# Designing a minibinder for ferrous iron transport protein A

The target is ferrous iron transport protein A from a Gammaproteobacteria bacterium.

Target sequence: MKHAHKKMTDLSRLGTGETAHITGIHAPDDIRQRLQAMGLRTGREARVIRRTRLGPMQIRIGSVDLIMRRRDAARVAIVTAQ

Starting binder sequence: MSKELIKKAEKLAKEFEKAVEKKAKKNKSPKDQKLFQAYKRHFQIFEFQAKKGGGKQDEYDIEDLIDDMEEMLDFLKKQ

Every structure and outcome here reflects a computer model's view of the interface, and none is a laboratory measurement.

## Lys34 to Phe, Ile45 to Leu, Phe75 to Leu

Problem: Compared with the parent (the best binder so far, here the starting design), are these mutations predicted to enhance affinity, reduce it or leave it unchanged?

Solution: They sharply reduce predicted affinity. In the parent, helix 2 uses Lys34 to hydrogen-bond to the backbone of target Ser63 and Ile45 to touch target Met38. On helix 3, Phe75 covers the target's Leu54–Gly55–Pro56 loop. Phenylalanine cannot replace lysine's hydrogen bond, but the mutant has no reliable pose, so the cause is unresolved.

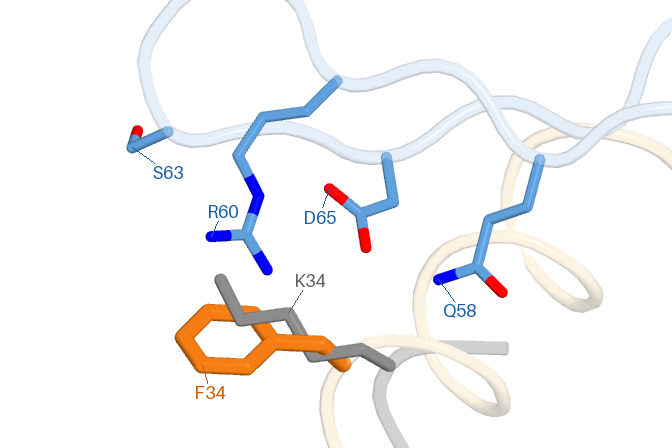
Binder Lys34 to Phe near target Gln58, Arg60, Ser63 and Asp65, with the old side chain gray, the new one orange and target residues blue. Here and below, any dashes link polar atoms that lie close in one sampled model; the text counts only contacts that most of the models share.

## Ala38 to Gln, Tyr39 to Phe, His42 to Phe

Problem: Suppose we can only afford mutants expected to bind better. Does this one qualify?

Solution: It does not; predicted binding falls steeply. The parent's helix 2 lies along a target strand, with Ala38 against Asp65 and Leu66, and Tyr39 and His42 against Ile67. His42 also hydrogen-bonds to that residue's backbone. Crowding at binder position 38 or losing this bond could matter, but the model cannot place the mutant with confidence.

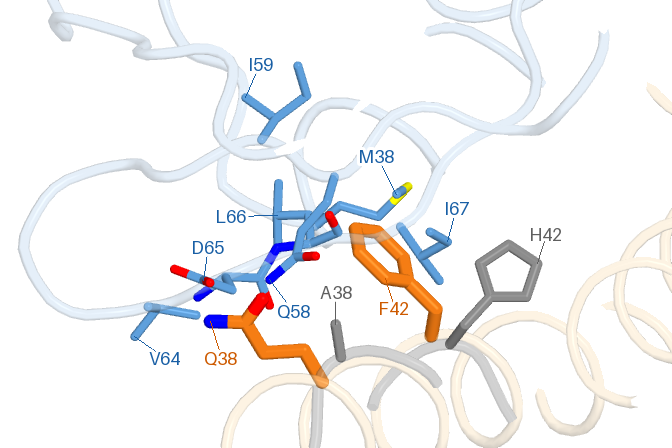
Ala38 to Gln and His42 to Phe, overlaid on the parent's pose beside target Asp65, Leu66 and Ile67.

## Asp32 to Ile, Lys34 to Arg, Gln57 to Asn

Problem: Would these mutations be expected to hurt how the binder sticks?

Solution: Yes, they are predicted to hurt badly. Binder Asp32 on helix 2 and Gln57 in a loop have no lasting target contacts, and arginine keeps Lys34's charge. Yet no dependable pose emerges, and the parent's contacts do not explain why.

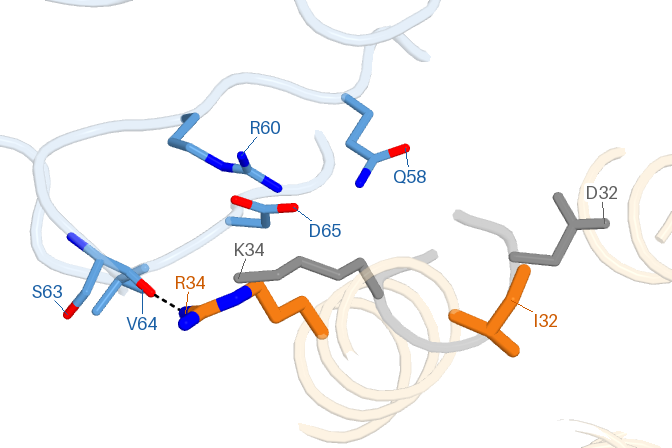
Lys34 to Arg and Asp32 to Ile near target Arg60, Ser63 and Asp65.

## Leu35 to Val, Arg41 to Gln, Phe75 to His

Problem: Would swapping the parent for this mutant improve the modelled binding?

Solution: No, it is a large predicted setback. Binder Leu35 and Arg41, on helix 2, rest against target Gln58 and Val64. Both become shorter, while Phe75 gives way to a more polar ring. Weaker packing is plausible, although the mutant's placement is too uncertain to confirm it.

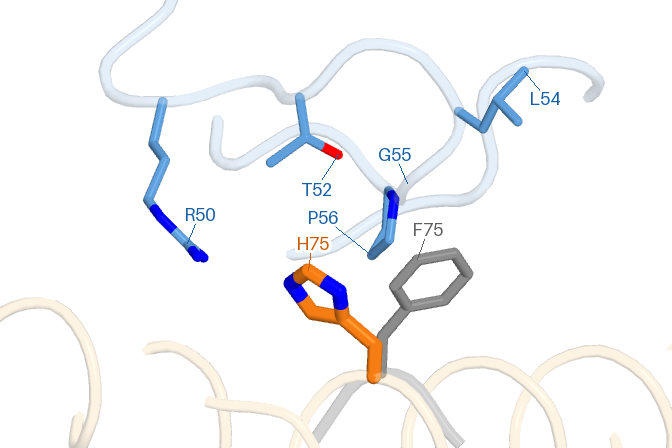
Phe75 to His, overlaid on the parent's pose beside target Leu54, Gly55 and Pro56.

## Ala38 to Glu, Asp64 to Glu, Glu71 to Gln

Problem: True or false: this mutant is predicted to bind less tightly than the parent.

Solution: True, and by a wide margin. On the parent's helix 3, Asp64 forms salt bridges with target Arg34 and Arg69, and Glu71 with target Arg71. Gln71 gives up that charge, while Glu38 could bring an acid close to target Asp65. Without a trustworthy pose, these remain guesses.

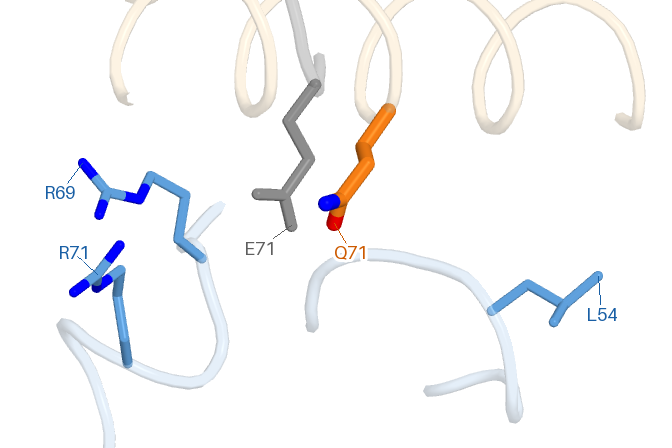
Glu71 to Gln near target Leu54, Arg69 and Arg71.

## Tyr60 to Phe, Asp68 to Glu, Met72 to Phe

Problem: How do these mutations affect the computed favourability of binding?

Solution: The computed favourability goes down. All sit on helix 3 and keep their contacts: Phe60 grazes target Ile31, Glu68 pairs with target Arg69, and Phe72 meets target Pro56 and Ile67 through Arg69. Elsewhere, however, His42 loses its backbone hydrogen bond, Asp61 leaves target Asp30 and Phe75 leaves target Leu54. The added bulk may shift the binder.

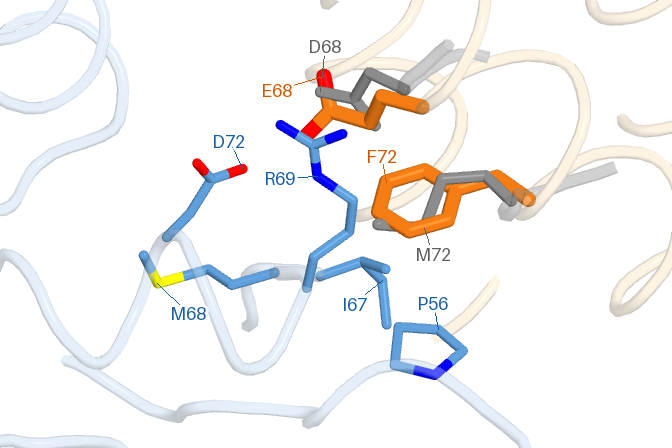
Met72 to Phe and Asp68 to Glu near target Pro56, Ile67, Met68, Arg69 and Asp72.

## Lys56 to Arg, Asp68 to Glu, Gln79 to Asp

Problem: Is this mutant's predicted affinity enhanced, reduced or unchanged?

Solution: Predicted affinity is reduced. Binder loop position 56 still makes no stable contact. Terminal Asp79 turns a hydrogen bond with target Arg50 into a salt bridge, and Glu68 switches its bridge from target Arg69 to target Arg34. Despite some gains elsewhere, Asp64 loses target Arg69 and Phe75 loses target Leu54. New ion pairs need not improve the whole interface.

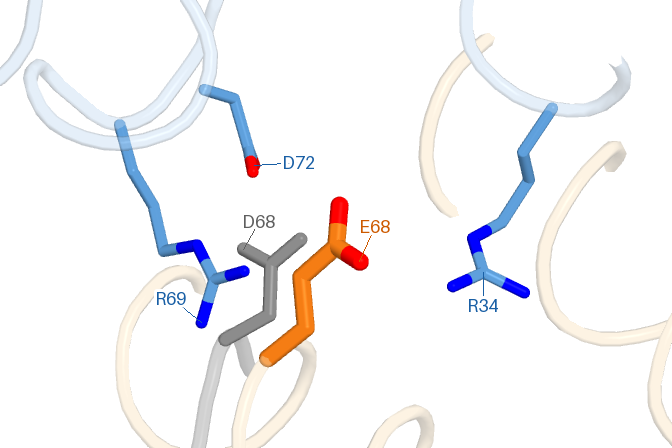
Asp68 to Glu near target Arg34, Arg69 and Asp72.

## Phe75 to Leu

Problem: If only predicted improvements earn a place in the budget, does Phe75 to Leu qualify?

Solution: No; predicted binding drops. Leucine still touches target Pro56 but no longer reaches Leu54 or Gly55. This isolated mutation suggests that the target loop needs the breadth of an aromatic ring, beyond hydrophobicity alone.

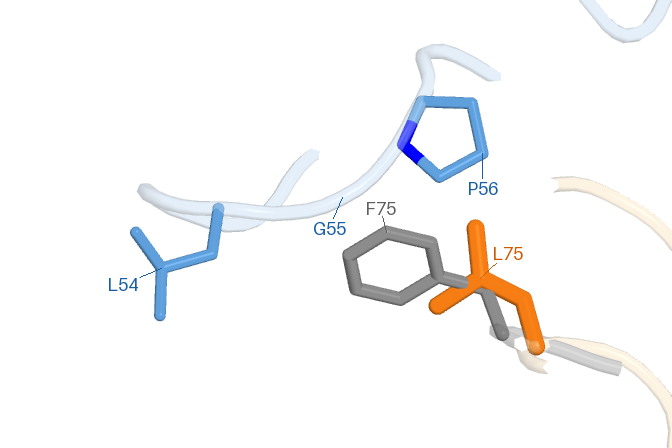
Phe75 to Leu beside target Leu54, Gly55 and Pro56.

## Gln49 to Phe

Problem: Is Gln49 to Phe expected to hurt binding?

Solution: No, it is predicted to help, and this mutant becomes the parent. On helix 2, Gln49 touches only target Arg34, whereas phenylalanine spreads across Gln33, Arg34 and Ala37 of the target helix. The ring probably buries alanine's methyl group and the nonpolar stems of its polar neighbours.

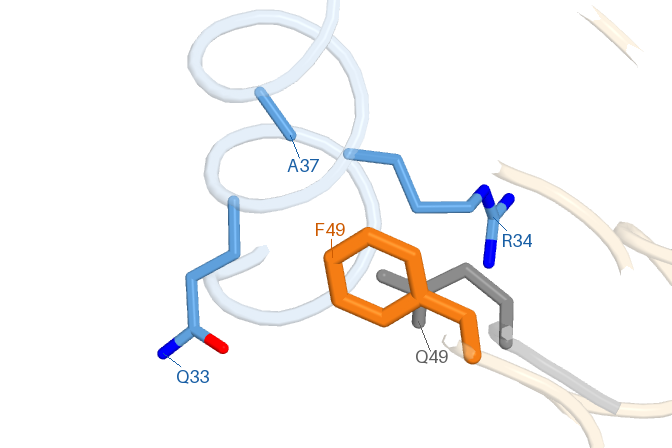
Gln49 to Phe beside target Gln33, Arg34 and Ala37.

## Asp68 to Glu

Problem: Would adopting Asp68 to Glu alone improve predicted binding?

Solution: No, it is a predicted setback. Glutamate still lies against target Arg69 and near the like charge of target Asp72, but its salt bridge moves from target Arg69 to target Arg34. Binder Ile45 also loses a contact it has in this parent, with target Ala37. With charge unchanged, the extra length is the likely problem.

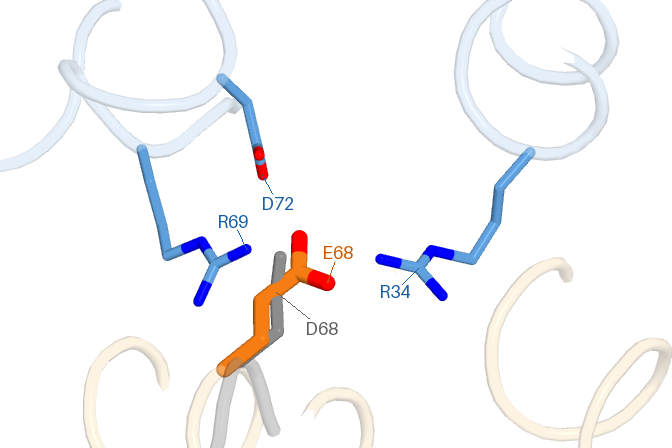
Asp68 to Glu among target Arg34, Arg69 and Asp72.

## Leu35 to Ile, Arg41 to Gly, Phe49 to Met

Problem: True or false: the model expects this mutant to bind less tightly than the parent.

Solution: True; predicted binding is far weaker, with no convincing pose. Glycine removes binder Arg41's packing on target Val64 and its hydrogen bond to the backbone of target Met38, and may loosen helix 2. Methionine sacrifices the ring at position 49, and isoleucine reshapes the side chain facing target Gln58. Their effects cannot be separated.

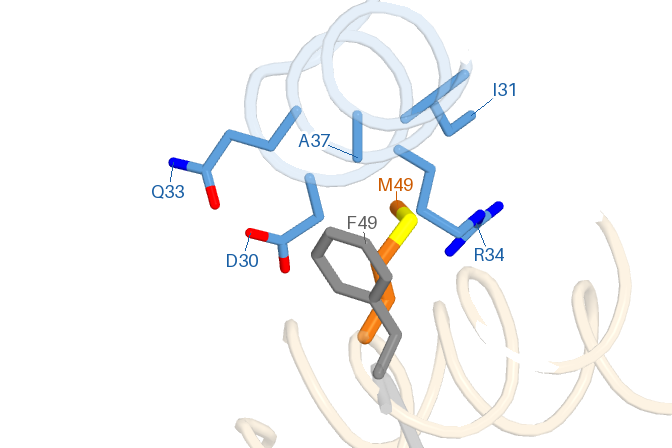
Phe49 to Met, overlaid on the parent's pose beside target Gln33, Arg34 and Ala37.

## Leu35 to Phe, Asp61 to His, Asp64 to Glu

Problem: What happens to the predicted favourability of binding with these mutations?

Solution: It declines in the model. Binder Phe35 adds target Arg50 and Ile67 to its Gln58 contact, and His61 touches target Asp30 without aspartate's repulsion. Binder Glu64 reaches target Ile31 and keeps target Arg69, but loses the bridge to target Arg34. Ile45 and Phe75 also shed contacts. These losses may outweigh the gains, which include new salt bridges elsewhere on helix 3.

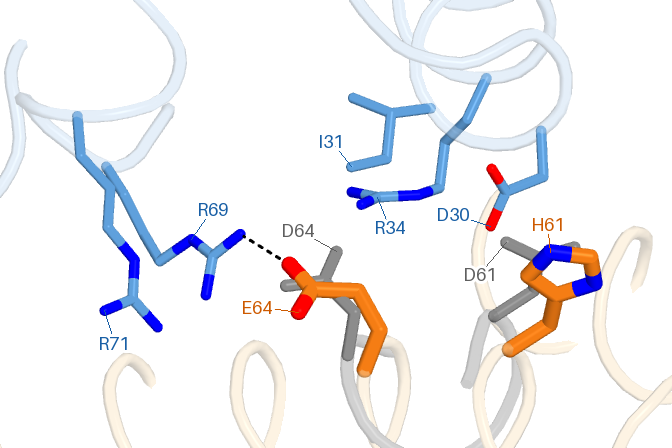
Asp64 to Glu and Asp61 to His near target Asp30, Ile31, Arg34 and Arg69.

## Asp68 to Gly

Problem: Would you predict Asp68 to Gly to be affinity-enhancing, affinity-reducing or affinity-neutral?

Solution: It is predicted to be affinity-reducing. Glycine escapes the repulsion from target Asp72 but only brushes target Arg69 and Arg71, giving up aspartate's packing and salt bridge. It may also destabilise helix 3. A new contact between binder Ala38 and target Ile67 apparently does not compensate.

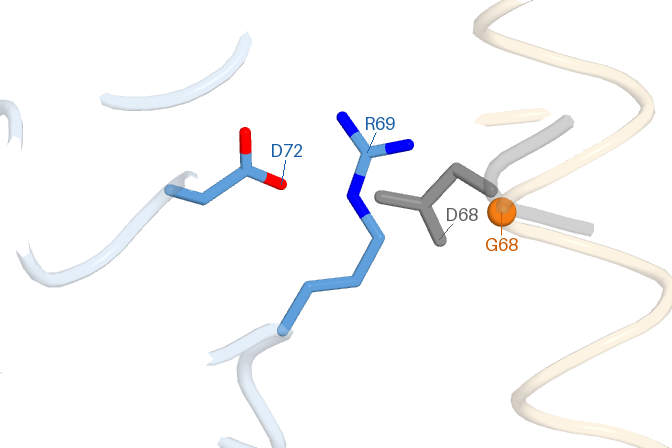
Asp68 to Gly near target Arg69 and Asp72.

## Asp32 to Lys, Lys34 to Arg, Gly53 to Tyr

Problem: With funds only for mutants expected to bind better, do we choose this one?

Solution: We do; predicted binding rises, and it becomes the parent. Binder Arg34 keeps the hydrogen bond to target Ser63, packs against target Arg60 despite their like charges, and adds a salt bridge to target Asp65. Tyr53, on helix 2, reaches target Asp30 where glycine had no contact. Lys32 forfeits the bridge that Asp32 makes to target Arg50 in the outgoing parent.

Credit belongs to the combination: Lys34 to Arg fared poorly with different companions.

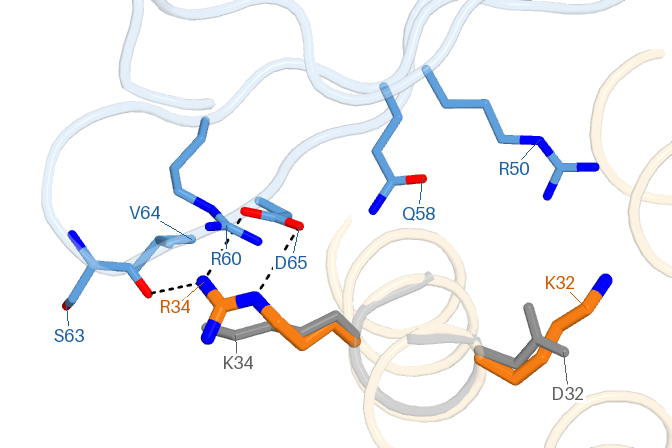
Lys34 to Arg and Asp32 to Lys near target Arg50, Arg60, Ser63 and Asp65.

## Phe49 to Trp, Glu71 to Gly, Phe75 to Leu

Problem: Should we expect these mutations to hurt the binder's hold?

Solution: Yes, they are predicted to hurt greatly. Binder Trp49 covers the same residues as phenylalanine, Gly71 loses target Arg69, and Leu75 again retains only target Pro56. Although Ala38 and Arg41 gain contacts, His42 stops packing on target Ile67 and Asp64 loses target Arg34. Leu75 probably contributes, given its result alone.

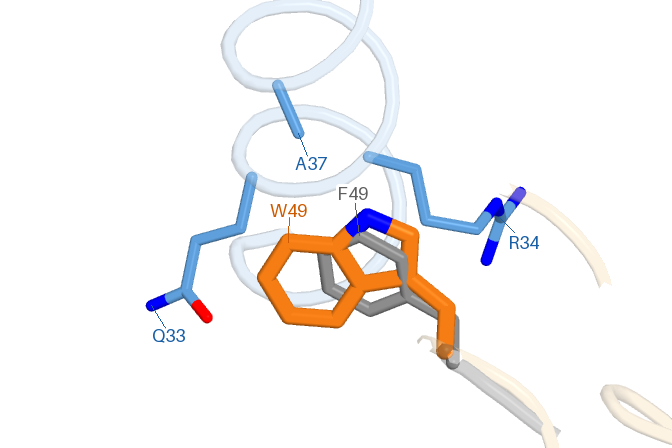
Phe49 to Trp beside target Gln33, Arg34 and Ala37.

## Asp68 to Asn

Problem: Would replacing the parent with the Asp68 to Asn mutant improve modelled binding?

Solution: No, it is a sideways move in the model, and the parent stays. Asparagine still packs against target Arg69. It loses the salt bridge but replaces repulsion from target Asp72 with a hydrogen bond, perhaps an even trade. Together with glutamate and glycine, it suggests that size matters more than charge here.

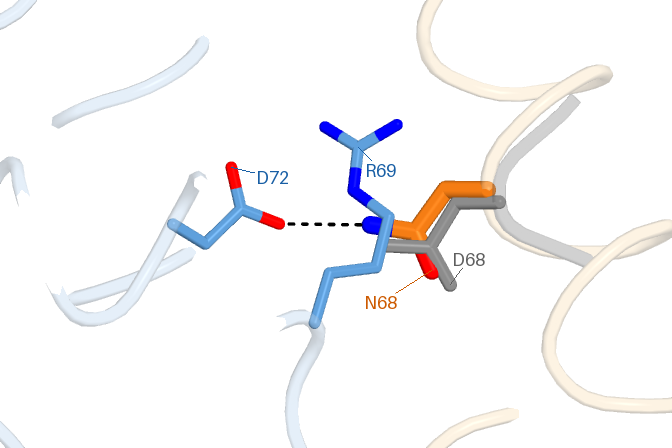
Asp68 to Asn beside target Arg69 and Asp72.

## Leu35 to Gln, Arg41 to Phe, Leu65 to Trp

Problem: True or false: this mutant has weaker computed binding than the parent.

Solution: True, computed binding is weaker. Binder Gln35 keeps target Gln58, and Phe41 extends from target Val64 to Met38 and Leu66. On helix 3, however, Trp65 loses leucine's contact with target Arg34. Tyr53 also leaves target Asp30, and Met72 leaves target Ile67. The larger side chains may disturb how the helices settle.

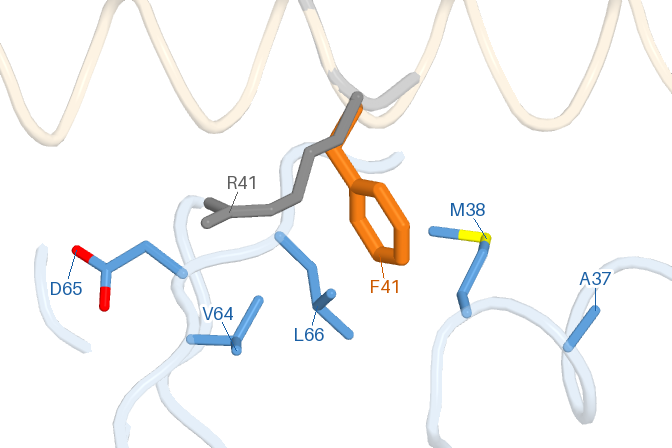
Arg41 to Phe near target Met38, Val64 and Leu66.

## Lys32 to Glu

Problem: How does Lys32 to Glu affect the computed favourability of binding?

Solution: It is essentially unaffected in the model, so Lys32 stays. Glutamate restores a salt bridge to target Arg50, where lysine has no persistent partner. Such a pair may gain little over leaving both charges in water.

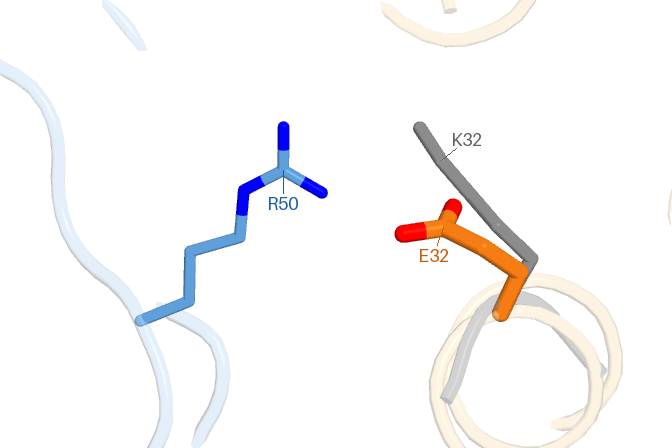
Lys32 to Glu near target Arg50.

## Phe43 to Leu, Tyr60 to Glu, Asp61 to Pro

Problem: Are these mutations predicted to enhance affinity, reduce it or leave it unchanged?

Solution: They enhance predicted affinity and are carried forward. Binder positions 43 and 60 make no regular target contact before or after. Pro61, early in helix 3 where proline is more easily tolerated, keeps touching target Asp30 without a competing negative charge. Tyr53 gains packing on target Arg34. Relieved repulsion may help, but the His61 mutant also removed that charge and fared worse, and no mutation here is tested alone.

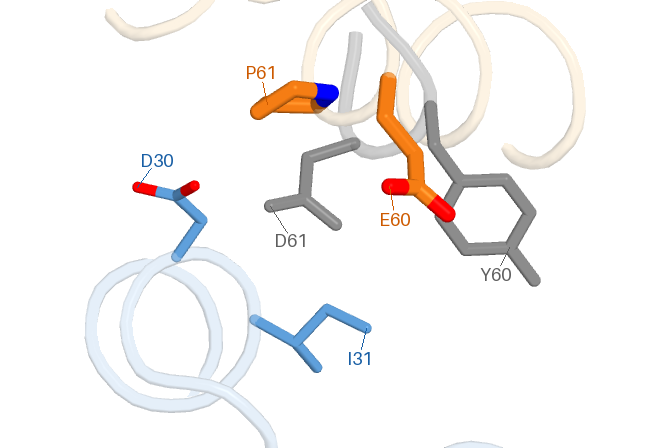
Asp61 to Pro and Tyr60 to Glu near target Asp30 and Ile31.

## The resulting design

This last mutant is the best overall, with a confidently modelled interface and far better predicted binding than the start. It carries Asp32 to Lys, Lys34 to Arg, Phe43 to Leu, Gln49 to Phe, Gly53 to Tyr, Tyr60 to Glu and Asp61 to Pro.

Final binder sequence: MSKELIKKAEKLAKEFEKAVEKKAKKNKSPKKQRLFQAYKRHLQIFEFFAKKYGGKQDEEPIEDLIDDMEEMLDFLKKQ

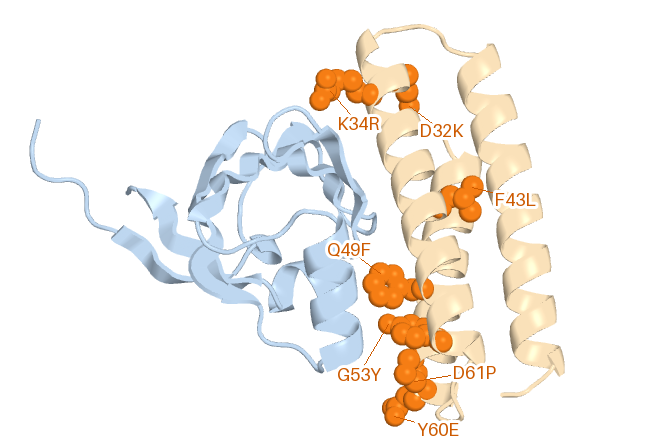
The final complex, with the target pale blue, the binder pale orange and side chains that differ from the start shown as orange spheres.

## What this target wants

The predictions most clearly favour phenylalanine at binder positions 49 and 75, covering the target's Gln33–Ala37 helical patch and Leu54–Pro56 loop respectively.

Along the target strands, they favour keeping binder Leu35, small Ala38, Tyr39, Arg41 and hydrogen-bonding His42, with Ile45 against target Ala37 and Met38, Leu65 against target Arg34, and Met72 against target Pro56 and Ile67. Binder Arg34 suits target Asp65, while Tyr53 and uncharged Pro61 suit target Asp30. These positions were changed only in combinations, so the evidence is less direct.

Facing target Arg34 and Arg69, the predictions favour short polar side chains: aspartate at binder position 64 and aspartate or asparagine at 68, with Glu71 alongside. They argue against lengthening or removing the side chain at 68, shrinking Phe75 to leucine, and pursuing new contacts at the expense of established ones.